# Mutations in a nanobody modelled against a DUF6875 protein

The target was the DUF6875 domain-containing protein from Croceicoccus.

Target sequence: MTIQSRIPIKPAAISPFRTVREIVESDDQGKAHDALSRMACFVSRHLTSKHPDLGRPGPICPFARQGSASGGIRFADCSAGRGEEAQIGEIMARVRSDFLAWGEGSGIPHVLRAYVVTFSALEGAEDAAMIERVQKQLKPDYVESGLMIGQFFPGCEEGGIRNPGFRPLNAPVISLAVRYMTLPDAPFMLGDPRFRAAFIAHHGPDGERELAQLQNSRREEAG

Starting nanobody, numbered sequentially along the chain: QVQLVESGGGLVQAGGSLRLSCAASGFSVSNFDMGWYRQAPGKQRELVAAIYMTGGTEYGDSVKGRFTISRGNAKNTVYLQMNSLSVEDTAVYYCARGNYEFLFFGISDDITYWGQGTQVTVSS

Folding the sequences together gives this model.
């Protein structure tokens, strides 16, 4: 077979976005459904629980409790495989547009809305590293749109804010997650002028104030 | 500058009630997670109550059912209503602006803002 025979026979696709309830109540089977089920369970049960290593009161993700209960957290599976970074980028650009087009008719506040995209064809450290690269490449466009994009994967070692030994992003399926940017995101914006500019554009004087307070703290420590 | 100023502490008889206030400046209390902590002499600081940006609340086990956290967004103030007080509730109470782990990003900030504290003393 030629080198072209490694090109996928069918194009990568993304499933419809569904709530935790819709996934749990589905009779679907297969790798995509298994990935969606595991990730929906992780978000709705693990992230809504307390954890002794969290370093603060309450559940691992307070958003996850209300977001799952309201139907604001929705899941889809992307069929893209190893080496299909460009297709993932195109799909996630459409995901960004679809998320922003989410109408107010649902009655779900913006702060409770999230998309979780699972990658059921991906597994292991190399595929996780590929998704990390894709996330970094996508982040500027997401932040410009007033959104955050992050990743979850098995064995993710990114530490918790208050306990660096806690691994809040260690999840059962390689995934990307999307939500609206909030004022508490200011620390994530400081390292990039583009992110600071977008943060101020979307949050106005409140965003500028938060960034200034963090920058002043850094100057006082350095002086 | 972020500042948190507690008030409403004092001496109260067991079984009584107090309402603590935390006036915030430099940010809006509705946009962040807020909490009350307490520290009794010789003990570590512990969670009393939290109210999240999303509106959800959380309570320490020893105060659940007796204490209520709330916020007055117009006054930019967080409250702790404390009912059925006992000697074991004697402590300095601190208001805090905290961070939370959001679905795919925790709030990566080593800075937790604390007030100076207000003393609550419950006499038998």
């Amino acid at each position: 077979m030629t080198i072209q025979s490694r090109i996928p026979i069918k194009p990568a696709a993304i499933s419809p976005f569904r709530t935790v309830r819709e996934i749990v109540e589905s009779d679907d089977q297969g790798k995509a459904h298994d990935a969606l089920s595991r990730m929906a369970c992780f978000v709705s049960r693990h992230l809504t629980s307390k954890h002794p290593d969290l370093g603060r009161p309450g559940p691992i993700c307070p958003f996850a409790r209300q977001g799952s209960a309201s139907g604001g957290i929705r899941f889809a599976d992307c069929s893209a495989g190893r080496g299909e970074e460009a297709q993932i980028g195109e799909i996630m650009a459409r995901v960004r547009s679809d998320f922003l087009a989410w109408g107010e008719g649902s009655g779900i506040p913006h702060v409770l809305r999230a998309y979780v995209v699972t990658f059921s064809a991906l597994e292991g450290a190399e595929d996780a590293a590929m998704i990390e690269r894709v996330q970094k490449q996508l982040k500027p466009d997401y932040v410009e749109s007033g959104l955050m994009i992050g990743q979850f994967f098995p064995g993710c070692e990114e530490g918790g804010i208050r306990n660096p030994g806690f691994r809040p992003l260690n999840a059962p399926v390689i995934s990307l997650a999307v939500r609206y940017m909030t004022l508490p995101d200011a620390p994530f914006m400081l390292g990039d002028p583009r992110f600071r500019a977008a943060f101020i554009a979307h949050h106005g004087p409140d965003g500028e104030r938060e960034l200034a307070q963090l920058q002043n703290s850094r100057r006082e420590e350095a002086g | 500058q972020v500042q948190l100023v507690e008030s409403g502490g004092g001496l109260v008889q067991a079984g009584g009630s107090l309402r603590l206030s935390c006036a915030a400046s430099g940010f809006s209390v509705s946009n962040f997670d807020m909490g009350w902590y307490r520290q009794a002499p010789g003990k570590q600081r512990e969670l009393v109550a939290a109210i999240y940006m999303t509106g959800g609340t959380e309570y320490g086990d020893s105060v659940k059912g007796r204490f209520t956290i709330s916020r007055g967004n117009a006054k930019n103030t967080v409250y702790l209503q404390m009912n059925s007080l006992s000697v074991e509730d004697t402590a300095v109470y601190y208001c805090a602006r905290g961070n939370y782990e959001f679905l795919f990003f925790g709030i990566s900030d080593d800075i937790t803002y604390w007030g100076q504290g207000t003393q609550v003393t419950v006499s038998s």

All structures and binding outcomes were computed rather than measured.

## Trial 1: S108I

Binding after S108I was predicted to be about the same. In the binder's CDR3 loop, serine had rested against target F188, whereas isoleucine only grazed target R162. Although binder F105 gained contact with target R179, the added hydrophobic bulk found no firm partner. The starting sequence remained the working design.

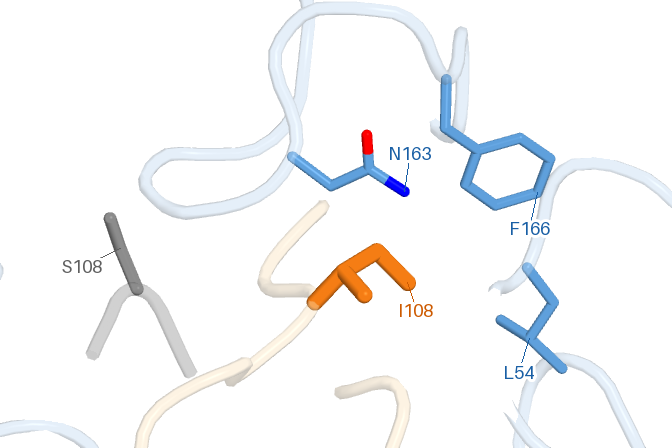
S108I near target L54, N163 and F166, with the old binder laid onto the new pose, the old side chain gray, the new one orange and target residues blue. Here and below, any dashes link polar atoms that lie close in one sampled model; the text follows the consensus of the predictions, so the two can differ.

## Trial 2: E58S + D110V

For E58S + D110V, predicted binding showed no clear change. Serine in CDR2 gave up the salt bridge to target R65 and the contact with target G58, while valine in CDR3 settled against target I161, which aspartate had scarcely reached. A hydrophobic gain may have offset an electrostatic loss. Neither mutation was kept.

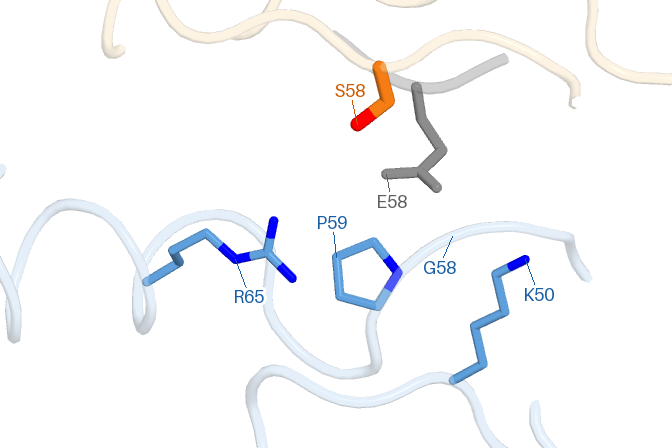
E58S beside target K50, G58, P59 and R65.

## Trial 3: E58D

Given E58D, predicted binding rose. The shorter acid preserved the contact with target G58 and the salt bridge to target R65. Elsewhere, binder D61 paired with target K50, binder N99 formed a backbone hydrogen bond to target R162, and binder I111 met target S217. Holding the charge on a shorter side chain may have let the surfaces fit more closely. E58D entered the working design.

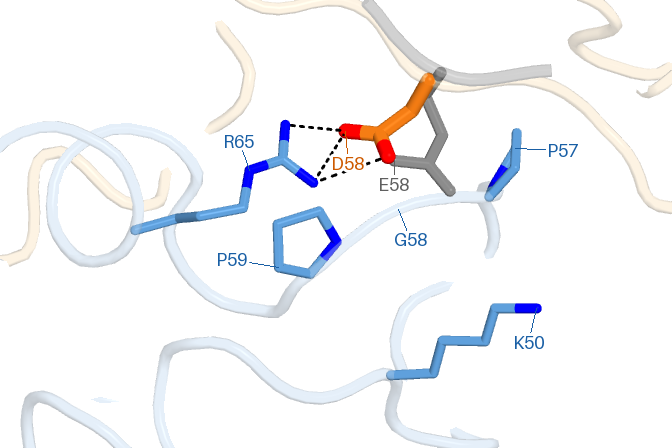
E58D with target K50, P57, G58 and R65.

## Trial 4: F27Y

Modelled binding after F27Y was essentially unchanged. Either ring at this CDR1 position only brushed target E210, so the added hydroxyl apparently had little to offer. Binder F104 gained contact with target F63 as binder I111 left target S217. The mutation was set aside.

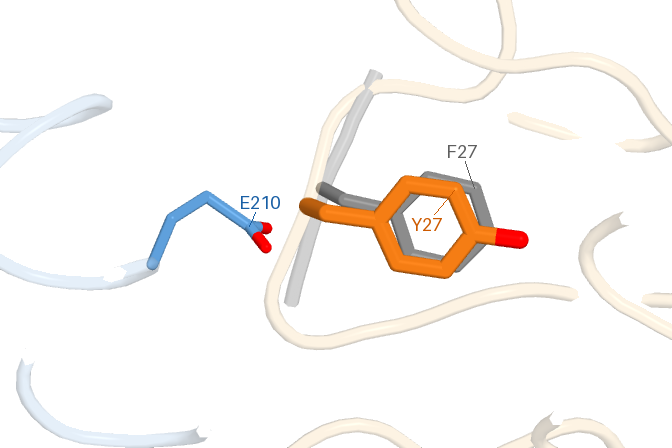
F27Y near target E210.

## Trial 5: Y52F + S108Y

With Y52F + S108Y, the predicted direction of binding was downward. In CDR2, phenylalanine kept the contact with target P62 and added P59. In CDR3, serine had lain against target P187 and F188, but the much larger tyrosine only skimmed target I161. Binder D58 also switched its salt bridge from target R65 to K50. Either mutation could have been responsible, and neither was retained.

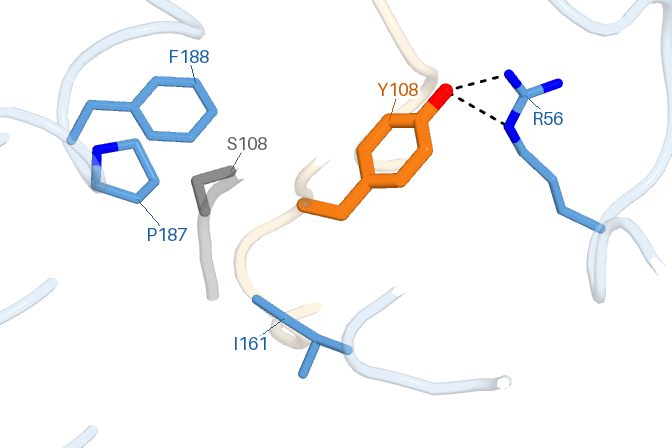
S108Y with target R56, I161, P187 and F188.

## Trial 6: G98I + E101A

Given G98I + E101A, computed binding increased. Within CDR3, glycine had only grazed target R162, and isoleucine had no steady partner. Glutamate had contacted target G160 and I161 and hydrogen-bonded to the I161 backbone, whereas alanine lightly touched target I60, C61 and P62.

The pose shifted, bringing binder F102 against target F63 and V111 and into a backbone hydrogen bond with target R179, while the binder's N99 and I111 lost the contacts gained in trial 3. The benefit plausibly came from reseating the loop, though neither mutation could be credited alone. Both joined E58D in the working design.

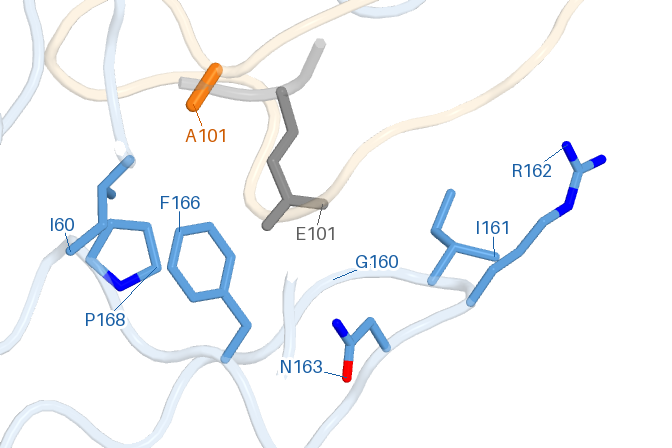
E101A among target I60, G160, I161 and R162.

## Trial 7: F32Y + I107L

Binding after F32Y + I107L was predicted to be weaker. Tyrosine in CDR1 retained the contacts with target L183, P184 and E210 and added a hydrogen bond to E210. Leucine in CDR3 stayed on target P168 and also reached G160 and L169. These apparent gains did not explain the decline, and the pair was discarded.

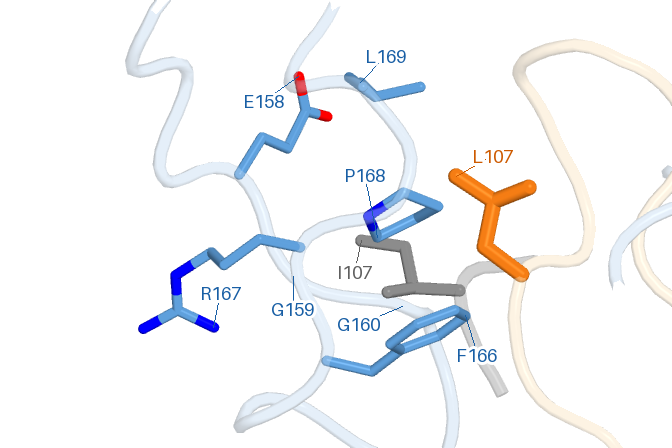
I107L beside target G160, F166, P168 and L169.

## Trial 8: D110E

D110E moved predicted binding in neither direction. Neither acid made a lasting contact with the target from this CDR3 position, so lengthening the side chain while preserving its charge probably mattered little. The working design kept D110.

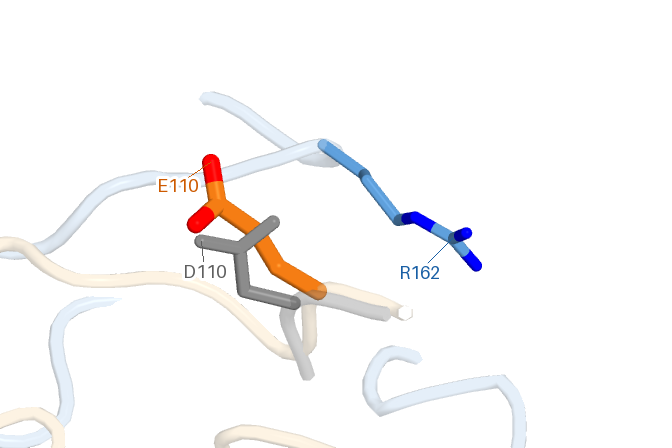
D110E near target R162.

## Trial 9: Y52F + Y113F

Given Y52F + Y113F, modelled binding dropped. Binder residue 52 still lay against target P62, while residue 113 in CDR3 lost its faint contact with target Q213 and S217. The pose shifted: binder Y37 and F105 gained contacts, but binder D58 parted from target G58 and R65, and binder F102 from target V111.

Both trials containing Y52F thus lost the R65 salt bridge and fared worse. This suggested that the hydroxyl helped position CDR2, although Y52F was never tested alone. Both tyrosines stayed in the working design.

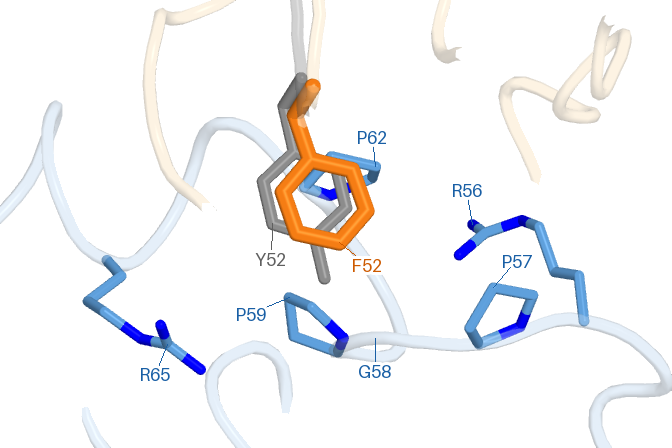
Y52F with target P57, G58, P59, P62 and R65.

## Trial 10: F32I

Predicted binding after F32I was far weaker. The phenyl ring had spanned target L183, P184 and E210, whereas isoleucine reached only P184, and neighbouring binder N31 also lost target L183. A shorter, branched side chain seemed unable to cover this patch as a broad, flat ring did. F32 was retained.

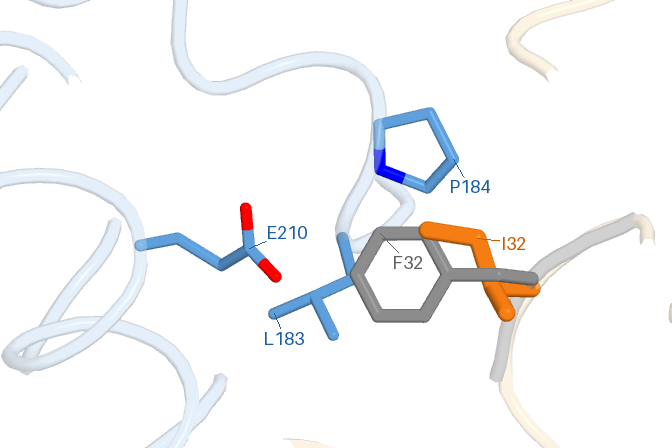
F32I with target L183, P184 and E210.

## Trial 11: F104Y + S108D

For F104Y + S108D, the computed change in binding was downward. Binder F104 had occupied a largely nonpolar site formed by target M148, I149, G150, F152, A177 and R179, but tyrosine lay against target L169 instead. Aspartate contacted target F188, where serine had only brushed target R162. The cost of burying a hydroxyl could have displaced the ring, though an effect of the new charge could not be excluded. Neither mutation was carried forward.

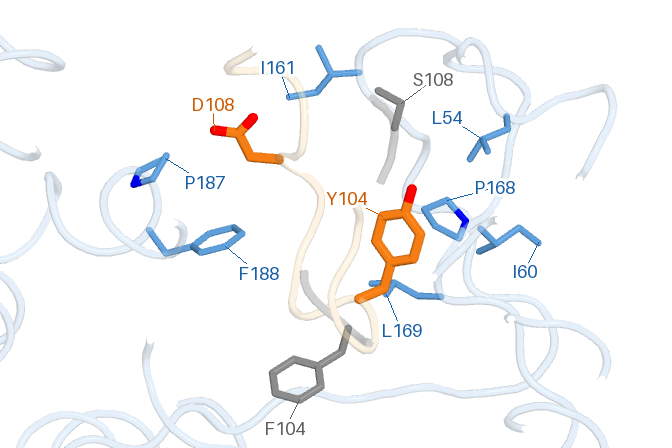
F104Y + S108D with target I161, P168, L169, P187 and F188.

## Trial 12: G56A + D109N

Given G56A + D109N, predicted binding fell. Alanine in CDR2 firmed up a marginal contact with target Q66. In CDR3, neutral asparagine lost the salt bridge that aspartate had made with target R56 and only grazed target I161. The pose shifted, drawing binder L103 away from target F152 and binder F104 away from target M148 and I149. Charge loss was a plausible cause, but so was replacing a flexible glycine. The pair was rejected.

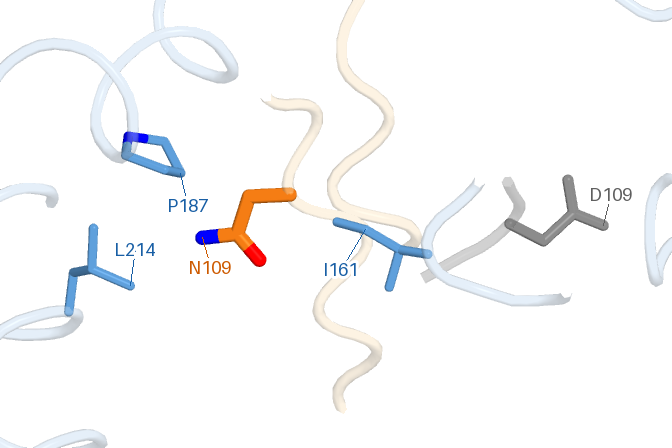
D109N near target I161, P187 and L214, with the old binder laid onto the new pose.

## Trial 13: F105M

Binding after F105M was modelled as about the same. Methionine, flexible and hydrophobic, contacted target M148 and F188 just as phenylalanine had, suggesting that this CDR3 position did not require a ring. The working design was unchanged.

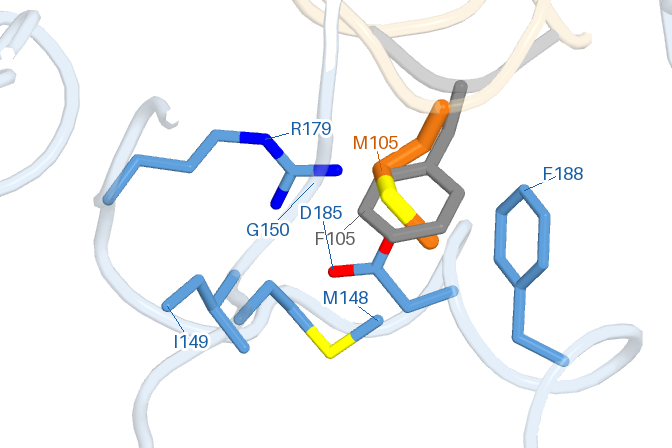
F105M among target M148, I149, R179 and F188.

## Trial 14: T54S + T57N

T54S + T57N left predicted binding with no clear trend. In CDR2, serine kept the contact with target F63 but, lacking threonine's methyl group, lost V111 and L112. Asparagine only skimmed target R65, to which binder T57 had made a backbone hydrogen bond. New contacts of binder L103 with target C61 and binder D110 with target I161 may have compensated. Neither mutation was adopted.

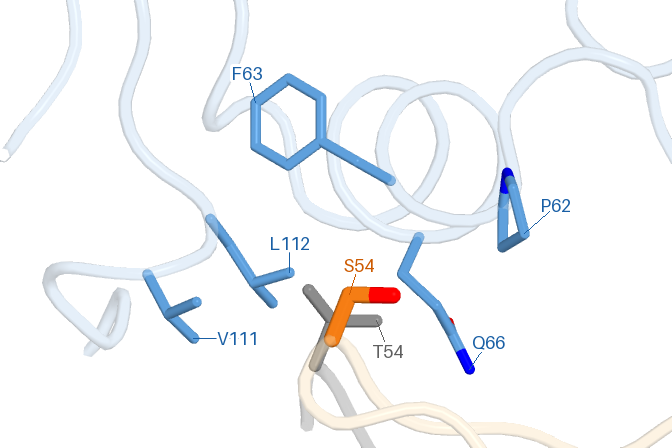
T54S beside target F63, Q66, V111 and L112.

## Trial 15: F105D

Given F105D, computed binding stayed roughly level. Aspartate left target M148 and F188 for a salt bridge with K139, a hydrogen bond to Q135 and contact with I149. Meanwhile, binder F102 lost its contact with target V111 and its backbone hydrogen bond to target R179. Polar partners within reach apparently made up for the lost hydrophobic packing. The working design kept F105.

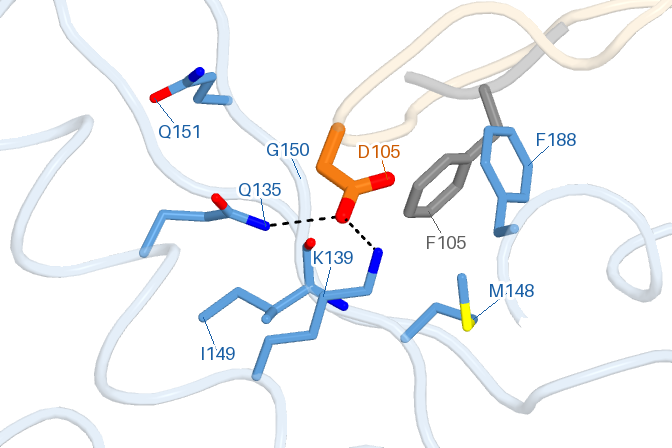
F105D with target Q135, K139, M148, I149 and F188, with the old binder laid onto the new pose.

## Trial 16: F32L

Binding after F32L was predicted to be far weaker. Leucine held on to target L183 and P184 but no longer reached E210, and binder D109 lost its packing against target R56. Together with F32I, this suggested that hydrophobicity alone was insufficient and that the ring's shape and reach mattered. The mutation was discarded.

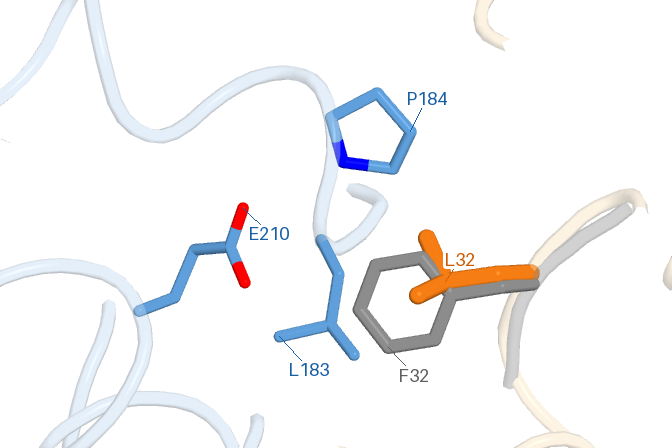
F32L beside target L183, P184 and E210.

## Trial 17: Y100F + T112D

With Y100F + T112D, the predicted direction of binding was upward. Phenylalanine in CDR3 lay against target R56 and P62 as tyrosine had, and binder residue 112 had no stable target contact before or after. The contacts therefore did not explain the gain or show which mutation produced it. Both entered the working design.

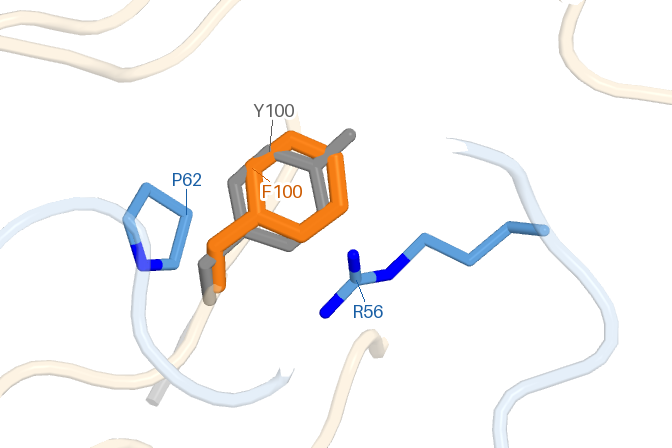
Y100F with target R56 and P62.

## The design carrying E58D + G98I + Y100F + E101A + T112D

The best design overall combined the mutations from trials 3, 6 and 17. It was predicted to bind far better than the starting nanobody, and its interface was modelled with confidence.

Final sequence: QVQLVESGGGLVQAGGSLRLSCAASGFSVSNFDMGWYRQAPGKQRELVAAIYMTGGTDYGDSVKGRFTISRGNAKNTVYLQMNSLSVEDTAVYYCARINFAFLFFGISDDIDYWGQGTQVTVSS

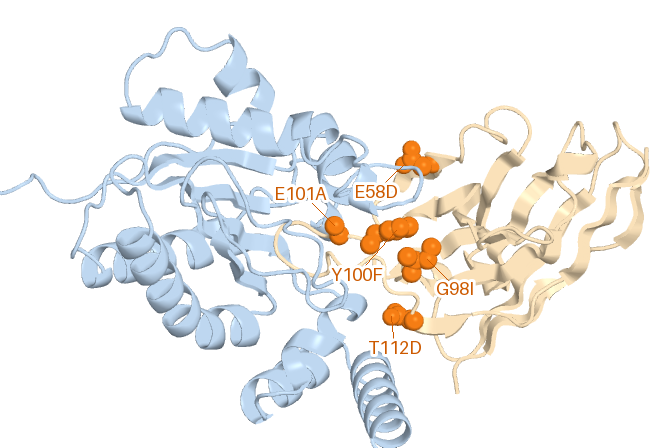
The whole final complex, with the target pale blue, the binder pale orange and side chains that differ from the start as orange spheres.

The predictions most clearly favored phenylalanine at binder position 32, covering target L183, P184 and E210. In CDR3, the best design presented a hydrophobic run: F100 against target R56 and P62, F102 and L103 around target F63, and F104 in the site lined by target M148, F152 and A177. The paired I98 and A101 were favored, perhaps for how they seated this loop, as was F100 paired with D112. Salt bridges joined binder D58 to target R65, binder D109 to target R56 and binder R97 to target E210. Aspartate was preferred to glutamate at position 58, while R97 was never varied.

Binder position 105 was permissive, accepting methionine or aspartate. The changes most clearly to avoid were aliphatic replacements of F32. With less certainty, because each came with another mutation, the predictions also disfavored adding a hydroxyl to F32 or F104, removing it from Y52, neutralizing D109, and placing tyrosine or aspartate at position 108.